Shaping a nanobody against GrpE

GrpE is the nucleotide exchange factor of the bacterial chaperone DnaK. The target here is GrpE from Hyphomicrobiales, and the site combines a polar, charged helical surface with neighbouring strands and loops that carry several hydrophobic side chains.

The target sequence: MTDKDGQKEFSEAADNAGSKPGEPRVSKPYIMPDDPEETPSEALVKEAADAKDKMLRTLAEMENLRKRTQREVADARAYGIAGFARDILEIADNLQRALDAVPAEDRATADAGLTALIEGVELTERSLHRSLEKNGVKKFDPMGEKFDPNVHQAMYEVPDNSVAPGTVVQVIQTGYMIGERMLRPALVGVSKNEPKSAS

The starting nanobody: QVQLVESGGGLVQAGGSLRLSCAASGFTVNDNVMGWYRQAPGKQRELVAAISTTVLIVYADFVKGRFTISRGNAKNTVYLQMNSLSVEDTAVYYCATFGDFGDDEPFKQYWGQGTQVTVSS

Structure prediction before any mutation:
Amino acid sequence: MTDKDGQKEFSEAADNAGSKPGEPRVSKPYIMPDDPEETPSEALVKEAADAKDKMLRTLAEMENLRKRTQREVADARAYGIAGFARDILEIADNLQRALDAVPAEDRATADAGLTALIEGVELTERSLHRSLEKNGVKKFDPMGEKFDPNVHQAMYEVPDNSVAPGTVVQVIQTGYMIGERMLRPALVGVSKNEPKSAS
Amino acid sequence: QVQLVESGGGLVQAGGSLRLSCAASGFTVNDNVMGWYRQAPGKQRELVAAISTTVLIVYADFVKGRFTISRGNAKNTVYLQMNSLSVEDTAVYYCATFGDFGDDEPFKQYWGQGTQVTVSS
């Protein structure tokens, strides 16, 4: 019954008198002037202000859409080649396999033909990685780093008390990133403590 | 659909040899990391050997030069040649692979059913 007054105590009394008595037009003396009319030029000014306000809101909405669209396009460009790049990784692995097929001692005694082949394969591998990096694809080798389950996958644990537990002590397969995403995890062996008296 | 089928297990006398095979389908063995694991009764499954997509091969310390992992590309198969077997080598041997085969996880493990190896003294 109080106005802001009066309805909280619909306690009952509640508004001992029905409708909101506290908000008549007479709560303060005012004179209704002649109904104020907008002149034609005042109506045009208001219409122009309203149009400007709508235009500004629309421009803000367009800018937000533009930013979101630019981010979506950038993501599509950066990651749209991920499937192709993943297939290319086996070529990178095969180049490394070819180079590793010739041990360092055999390289030291290689004839000119084998030396030229090895150097040609090395150049090809470097060119492949430059092309991958040009497209946001970068190799990483976590040997000696702390195991990170976001970009590494453990195949097994290795007893090794010479390093902190959870250290990468073997890399079975190198990993690759595409931009900030994992393209391929590094596949690793991870250290653990080995109690010497446990049997 | 990725499938791995082990074979070549059986009963062998100590000091003897066995050759395990893992026939793969749904992927190419040469292009994927492959592993052999074993599980003795009451023990956890443990790595025996792994072969990378490069030339890297890893053996567990207990192998001590007795086992050799290899690929047979023509048959899409991974082998484990086991020599100088002892009773401690008695276990079920499992073939496994790691790869991105379009799954929810980027590096899911796939396993075969296993093949029993029993070494008698």
């Amino acid at each position: 019954m109080t106005d802001k007054d009066g309805q909280k105590e619909f306690s009952e009394a509640a508004d001992n008198a029905g409708s909101k008595p506290g908000e008549p037009r007479v709560s303060k003396p005012y004179i209704m002037p002649d109904d104020p009319e907008e002149t034609p030029s005042e109506a045009l000014v208001k219409e122009a202000a309203d149009a400007k306000d709508k235009m500004l809101r629309t421009l803000a909405e367009m800018e937000n859409l533009r930013k979101r669209t630019q981010r979506e396009v950038a993501d599509a460009r950066a990651y749209g080649i991920a499937g192709f790049a993943r297939d290319i990784l086996e070529i990178a692995d095969n180049l490394q396999r070819a180079l590793d097929a010739v041990p360092a001692e055999d390289r030291a005694t290689a004839d000119a033909g084998l030396t030229a082949l090895i150097e040609g394969v090395e150049l090809t591998e470097r060119s492949l990685h430059r092309s991958l990096e040009k497209n946001g694809v970068k190799k990483f080798d976590p040997m000696g780093e702390k195991f990170d389950p976001n970009v590494h996958q453990a195949m097994y644990e290795v007893p090794d008390n010479s390093v902190a537990p959870g250290t990468v002590v073997q890399v079975i397969q190198t990993g690759y990133m595409i931009g900030e995403r994992m393209l391929r995890p590094a596949l690793v062996g991870v250290s653990k403590n080995e109690p010497k008296s446990a049997s | 659909q990725v499938q791995l089928v082990e074979s070549g297990g059986g009963l062998v006398q100590a000091g003897g040899s066995l050759r395990l095979s893992c026939a793969a389908s749904g992927f190419t063995v040469n292009d994927n990391v492959m592993g052999w694991y074993r599980q003795a009764p009451g023990k956890q499954r443990e790595l025996v050997a792994a072969i990378s997509t490069t030339v890297l091969i890893v053996y567990a310390d207990f192998v001590k030069g007795r086992f050799t992992i290899s690929r047979g590309n023509a048959k899409n198969t991974v082998y484990l040649q086991m020599n100088s077997l002892s009773v401690e080598d008695t276990a079920v041997y499992y073939c496994a692979t790691f790869g991105d085969f379009g799954d929810d996880e980027p590096f899911k493990q796939y396993w075969g059913q296993g093949t029993q190896v029993t070494v008698s003294s």

The target's helical surface includes Arg86, Glu90, Asp93 and Arg97, while its strands and loops present Met155, Tyr156, Ile172 and Leu187. Numbering runs sequentially along each chain, without an antibody scheme. All structures and binding outcomes here are computed, and none is measured.

Problem: What does lysine in place of Leu56 do in the binder's CDR2 loop?

Solution: Computed binding goes up, and the substitution is kept. Leucine rests against target Ile172, whereas lysine forms a hydrogen bond to the backbone of target Val171. A long side chain ending in a hydrogen bond donor seems to suit this strand.

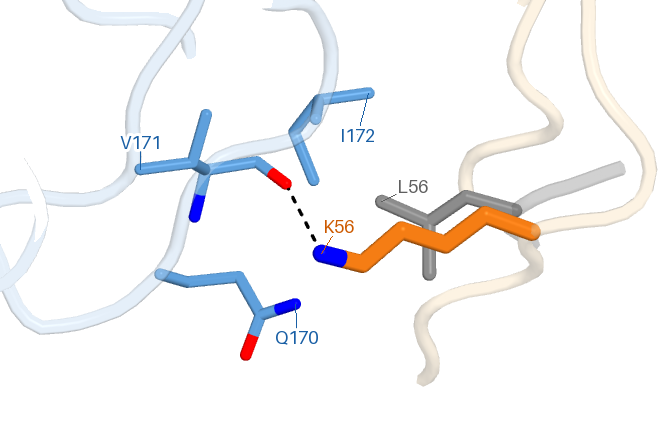
Lysine (orange) in place of Leu56 (gray), beside target Gln170, Val171 and Ile172 (blue). Throughout, dashed lines are the polar contacts of just the one model drawn; the description keeps to bonds found in a majority of the models.

Problem: How does the binder fare with tyrosine in place of Val58 in CDR2 and glutamate in place of its Asp100 in CDR3?

Solution: It is a far poorer predicted binder, so neither stays. Tyrosine keeps valine's contacts with target Gln170 and Ile172 and adds Tyr156, while glutamate preserves the salt bridge to target Arg86. These contacts do not explain the loss, and either substitution could be responsible.

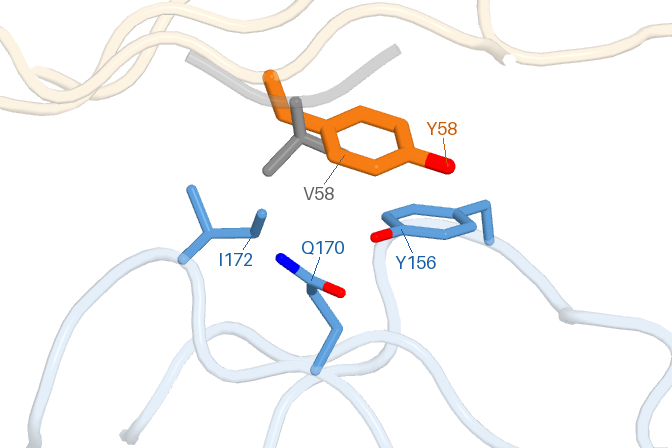
Tyrosine in place of Val58, with target Tyr156, Gln170 and Ile172.

Problem: What happens in CDR3 with asparagine in place of Phe98 and leucine in place of Phe107?

Solution: Computed binding holds about level, and the pair is not adopted. Asparagine gives up target Met155, keeps Leu187 and hydrogen bonds to Gln153. Leucine stays against target Met182 and Pro185, loses Arg184 and bonds to Gln153 through its backbone. New polar contacts may offset the lost ring packing.

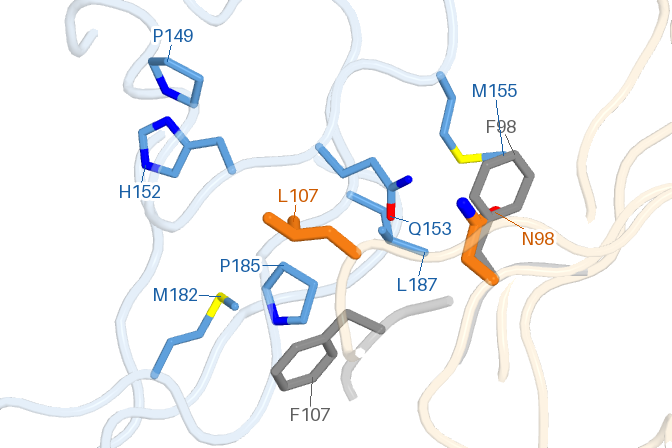
Asparagine in place of Phe98 and leucine in place of Phe107 near target Gln153, Met155, Pro185 and Leu187, with the old binder overlaid on the new pose.

Problem: Back in CDR2, what comes of phenylalanine in place of Lys56?

Solution: Computed binding goes down. The ring lies against target Gln170 and Ile172 but cannot donate lysine's hydrogen bond to Val171, which is the likely cost.

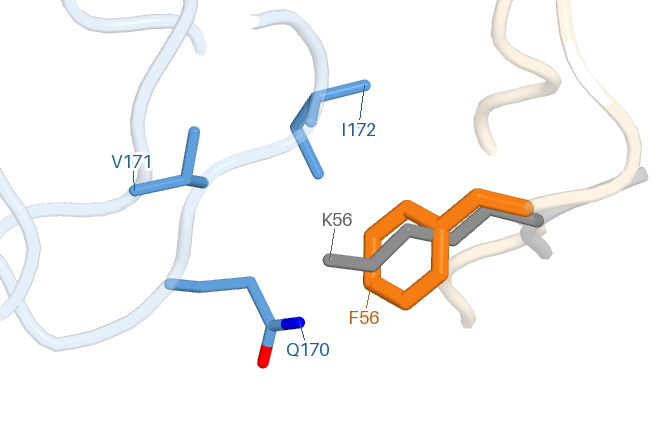
Phenylalanine in place of Lys56, beside target Gln170, Val171 and Ile172.

Problem: And tyrosine in place of Lys56?

Solution: This is also a poorer predicted binder than the best design so far, so lysine stays. Tyrosine touches target Ile172, but its hydroxyl does not take over the bond to Val171. Leucine and both rings lack that bond, suggesting that it matters more here than packing.

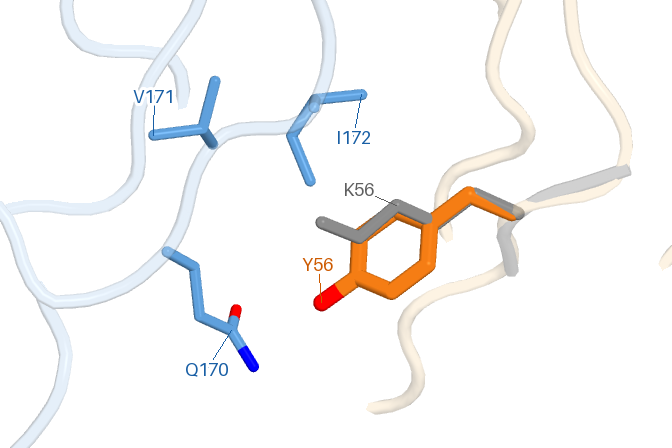
Tyrosine in place of Lys56, beside target Gln170, Val171 and Ile172.

Problem: Where CDR2 meets the helical surface, what does tryptophan in place of Thr54 do?

Solution: Computed binding goes down sharply, and threonine remains. Threonine touches target Gln96; tryptophan also reaches Asp93 and Thr174, but binder Thr53 loses its hydrogen bond to target Asp93. The large ring may disturb its neighbour's fit.

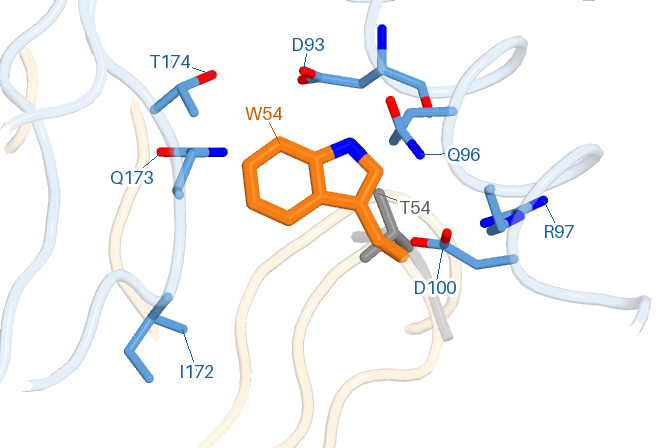
Tryptophan in place of Thr54, near target Asp93, Gln96 and Thr174.

Problem: What follows from isoleucine in place of Phe98 and glycine in place of the binder's Asp100?

Solution: The variant is a much poorer predicted binder and is set aside. The original residues supply packing against target Met155 and Leu187 and the salt bridge to Arg86. Glycine cannot form that bridge, but the new complex cannot be modelled reliably, so its contacts and the cause of the loss are uncertain.

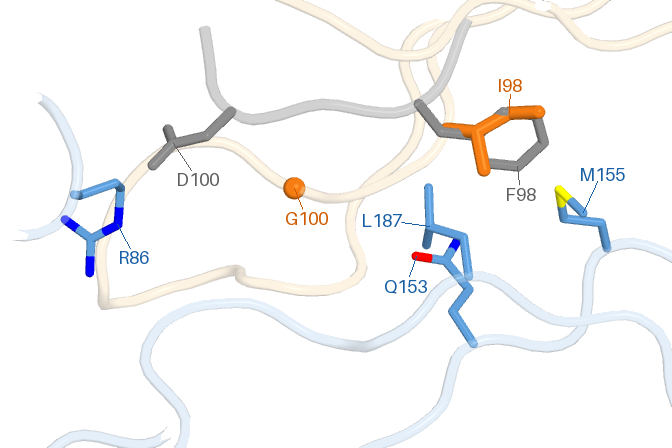
Isoleucine in place of Phe98 and glycine in place of Asp100, with target Arg86, Met155 and Leu187.

Problem: What about tyrosine in place of Phe98, by itself?

Solution: There is little change in computed binding, and the substitution is not kept. The ring still meets target Met155 and Leu187 and now touches Gln153, while binder Phe107 loses target Met182. The hydroxyl appears to bring no net benefit.

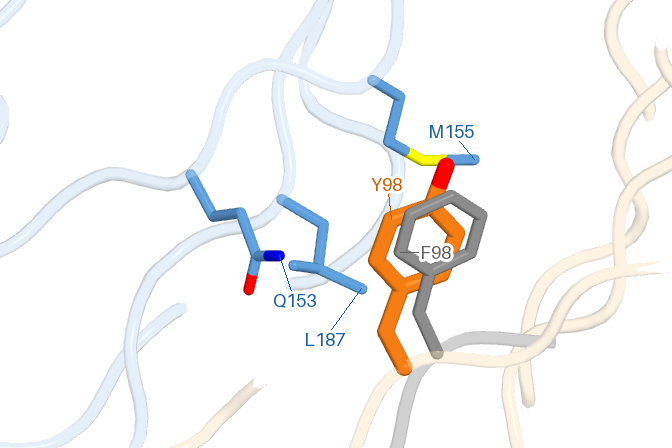
Tyrosine in place of Phe98, near target Gln153, Met155 and Leu187.

Problem: How does tryptophan in place of Phe98 compare?

Solution: It makes a better predicted binder, which becomes the best design so far. Like phenylalanine, tryptophan sits against target Met155 and Leu187. Binder Val33 gains target Ile172, and binder Phe107 trades target Met182 for Leu187. The broader ring may fill this hydrophobic patch more completely.

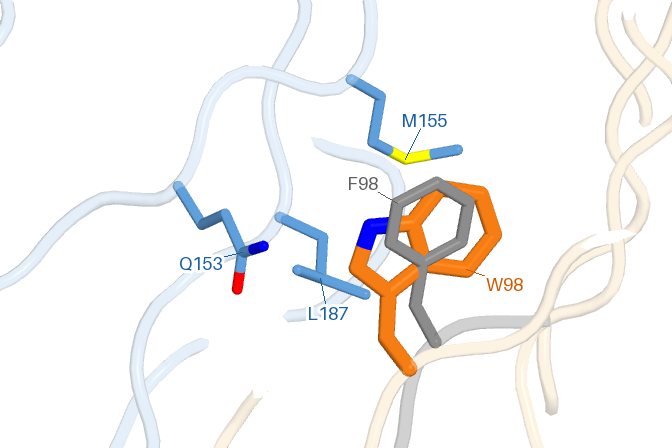
Tryptophan in place of Phe98, near target Gln153, Met155 and Leu187.

Problem: What is the effect of tyrosine in place of Asp31 in CDR1, together with asparagine in place of Val55 in CDR2?

Solution: Computed binding goes up, and both are carried forward. Aspartate holds a negative charge close to target Glu90, whereas neutral tyrosine lies against Glu90 and Asn94. Asparagine contacts target Arg97, where valine meets target Asp100. Relief of charge repulsion is a plausible reason, though this trial cannot separate the substitutions.

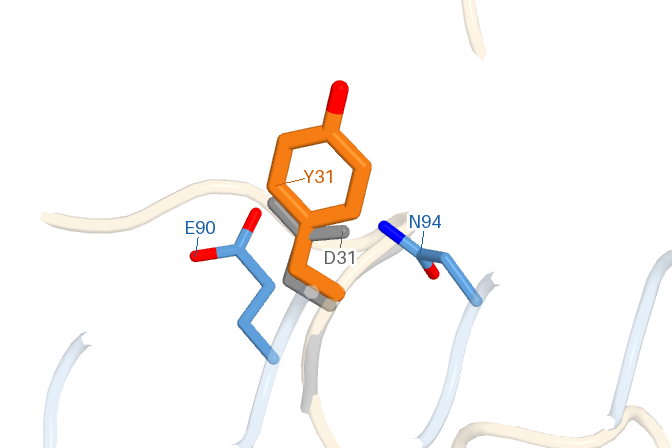
Tyrosine in place of Asp31, beside target Glu90 and Asn94.

Problem: What does methionine in place of Ser52 do in CDR2?

Solution: Computed binding goes down a long way. Methionine keeps serine's contact with target Ile172 and adds Met155. Although binder Thr53 gains a hydrogen bond to target Gln173, binder Asn30 loses its side-chain bond to target Arg97, and binder Val33 and Thr54 lose target Gln173 and Arg97, respectively. The extra bulk probably shifts the loops.

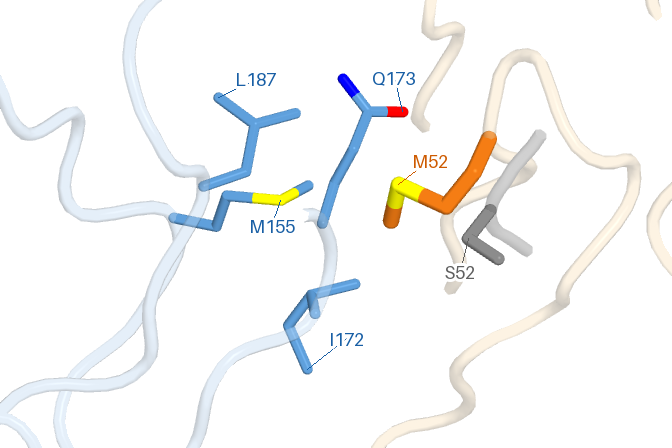
Methionine in place of Ser52, near target Met155, Ile172 and Gln173.

Problem: With Ser52 retained, how does lysine in place of Thr54 fare?

Solution: The result is a poorer predicted binder, and threonine stays. In the best design so far, threonine touches target Asp93, Gln96 and Arg97; lysine keeps only Gln96. Together with the tryptophan trial, this suggests that a compact residue fits best.

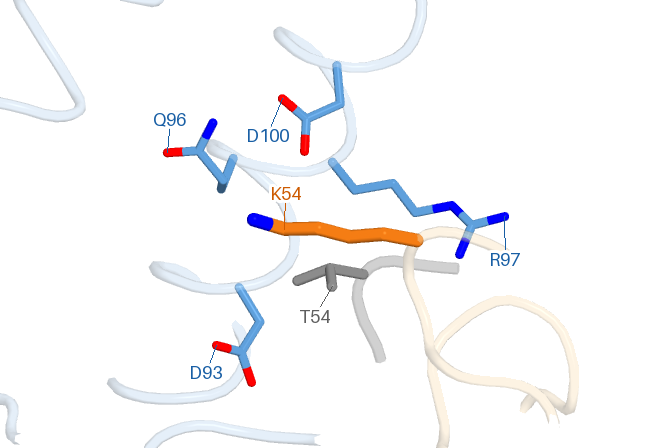
Lysine in place of Thr54, near target Asp93, Gln96 and Arg97.

Problem: What happens in CDR2 with phenylalanine in place of Ala50 and leucine in place of Val58?

Solution: Computed binding goes down steeply, so both are dropped. Alanine only grazes target Met155, while phenylalanine meets Ile172, which binder Ser52 no longer touches. Leucine keeps target Tyr156 and Ile172 but loses Gln170. Crowding is a possible cause, though neither substitution is tested alone.

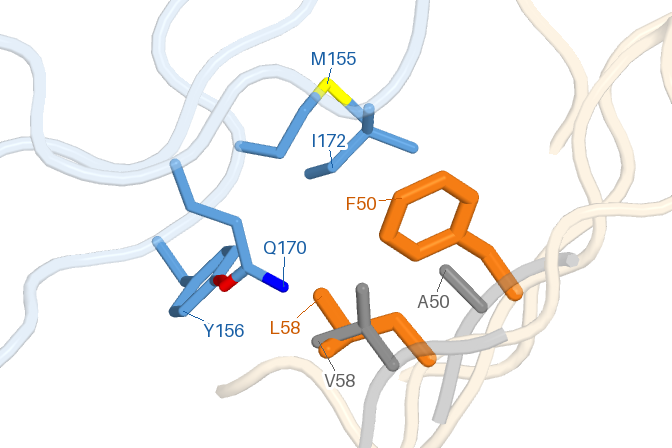
Phenylalanine in place of Ala50 and leucine in place of Val58, with target Met155, Tyr156, Gln170 and Ile172.

Problem: What does isoleucine in place of Ser52 bring?

Solution: It gives a far poorer predicted binder, leaving serine in position. Isoleucine touches target Gln173 as well as Ile172, but binder Lys56 loses its bond to target Val171. Binder Val33 and Thr54 lose the same contacts as with methionine, again suggesting too little room.

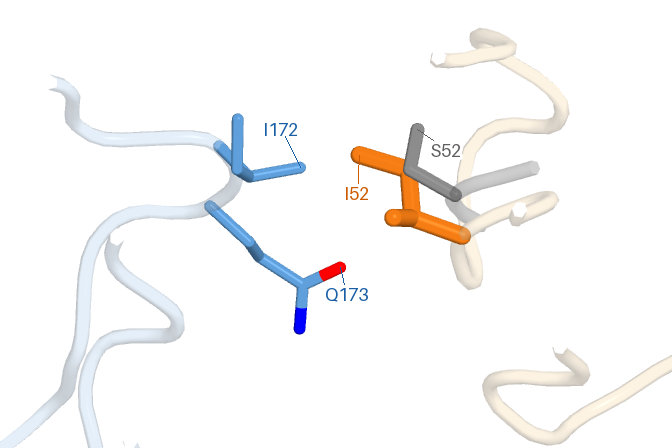
Isoleucine in place of Ser52, beside target Ile172 and Gln173.

Problem: In CDR1, what changes with threonine in place of Tyr31?

Solution: Computed binding is about the same, and tyrosine is retained. Threonine loses target Asn94 but still touches Glu90 and adds a hydrogen bond to it. The ring seems dispensable, and what both residues may offer is a neutral neighbour for that glutamate.

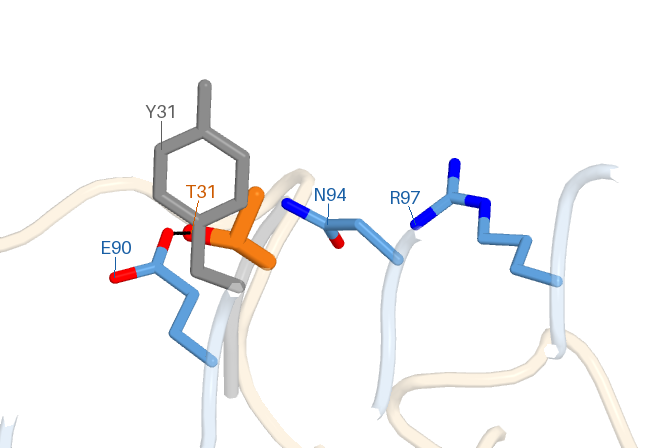
Threonine in place of Tyr31, near target Glu90, Asn94 and Arg97.

Problem: In CDR3, what comes of tyrosine in place of Phe107?

Solution: Computed binding hardly moves, so phenylalanine stays. Tyrosine keeps target Gln153 and Pro185, trades Leu187 for Arg184, and hydrogen bonds to Gln173 and, through its backbone, Gln153. The new bonds may only repay the cost of taking polar groups out of water.

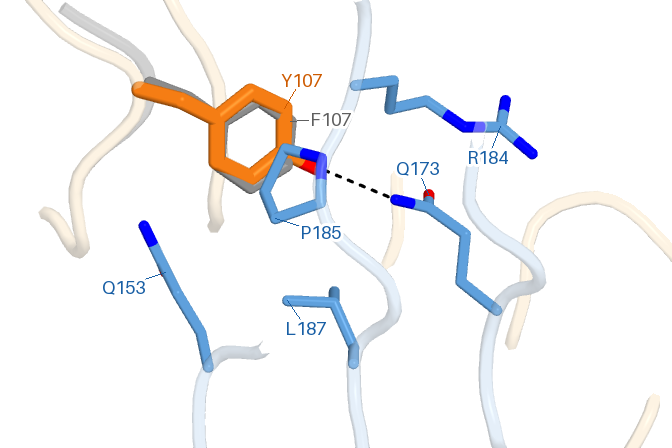
Tyrosine in place of Phe107, near target Gln153, Gln173, Arg184 and Pro185.

The best design overall has tyrosine in place of Asp31, asparagine in place of Val55, lysine in place of Leu56 and tryptophan in place of Phe98. It is a far better predicted binder than the start, with a confidently modelled interface.

Its sequence: QVQLVESGGGLVQAGGSLRLSCAASGFTVNYNVMGWYRQAPGKQRELVAAISTTNKIVYADFVKGRFTISRGNAKNTVYLQMNSLSVEDTAVYYCATWGDFGDDEPFKQYWGQGTQVTVSS

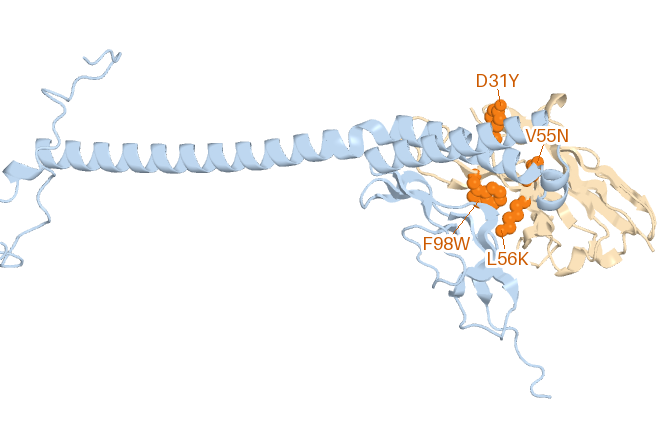
The final complex, with GrpE pale blue, the nanobody pale orange and side chains that differ from the start as orange spheres.

Along the target's strands and loops, the predictions favor tryptophan at binder position 98, against target Met155 and Leu187, and lysine at 56, bonding to the backbone of target Val171. Binder position 107, against target Pro185, accepts phenylalanine or tyrosine. Framework residues Tyr37 and Leu47 also meet this region, but are never varied.

On the helical surface, the predictions favor a neutral residue at binder position 31 beside target Glu90, in combination with asparagine at 55. The favored design also keeps hydrogen bonds from binder Asn30 and Thr53 to target Arg97 and Asp93, and the salt bridge from binder Asp100 to target Arg86.

The predictions disfavor larger side chains at binder Ser52 and Thr54 and aromatic rings at 56. Binder Ala50, Val58 and Asp100 are also best left alone, although that evidence comes only from paired substitutions. Against this site, the favored CDR2 stays compact at its centre and keeps its hydrogen bonds intact.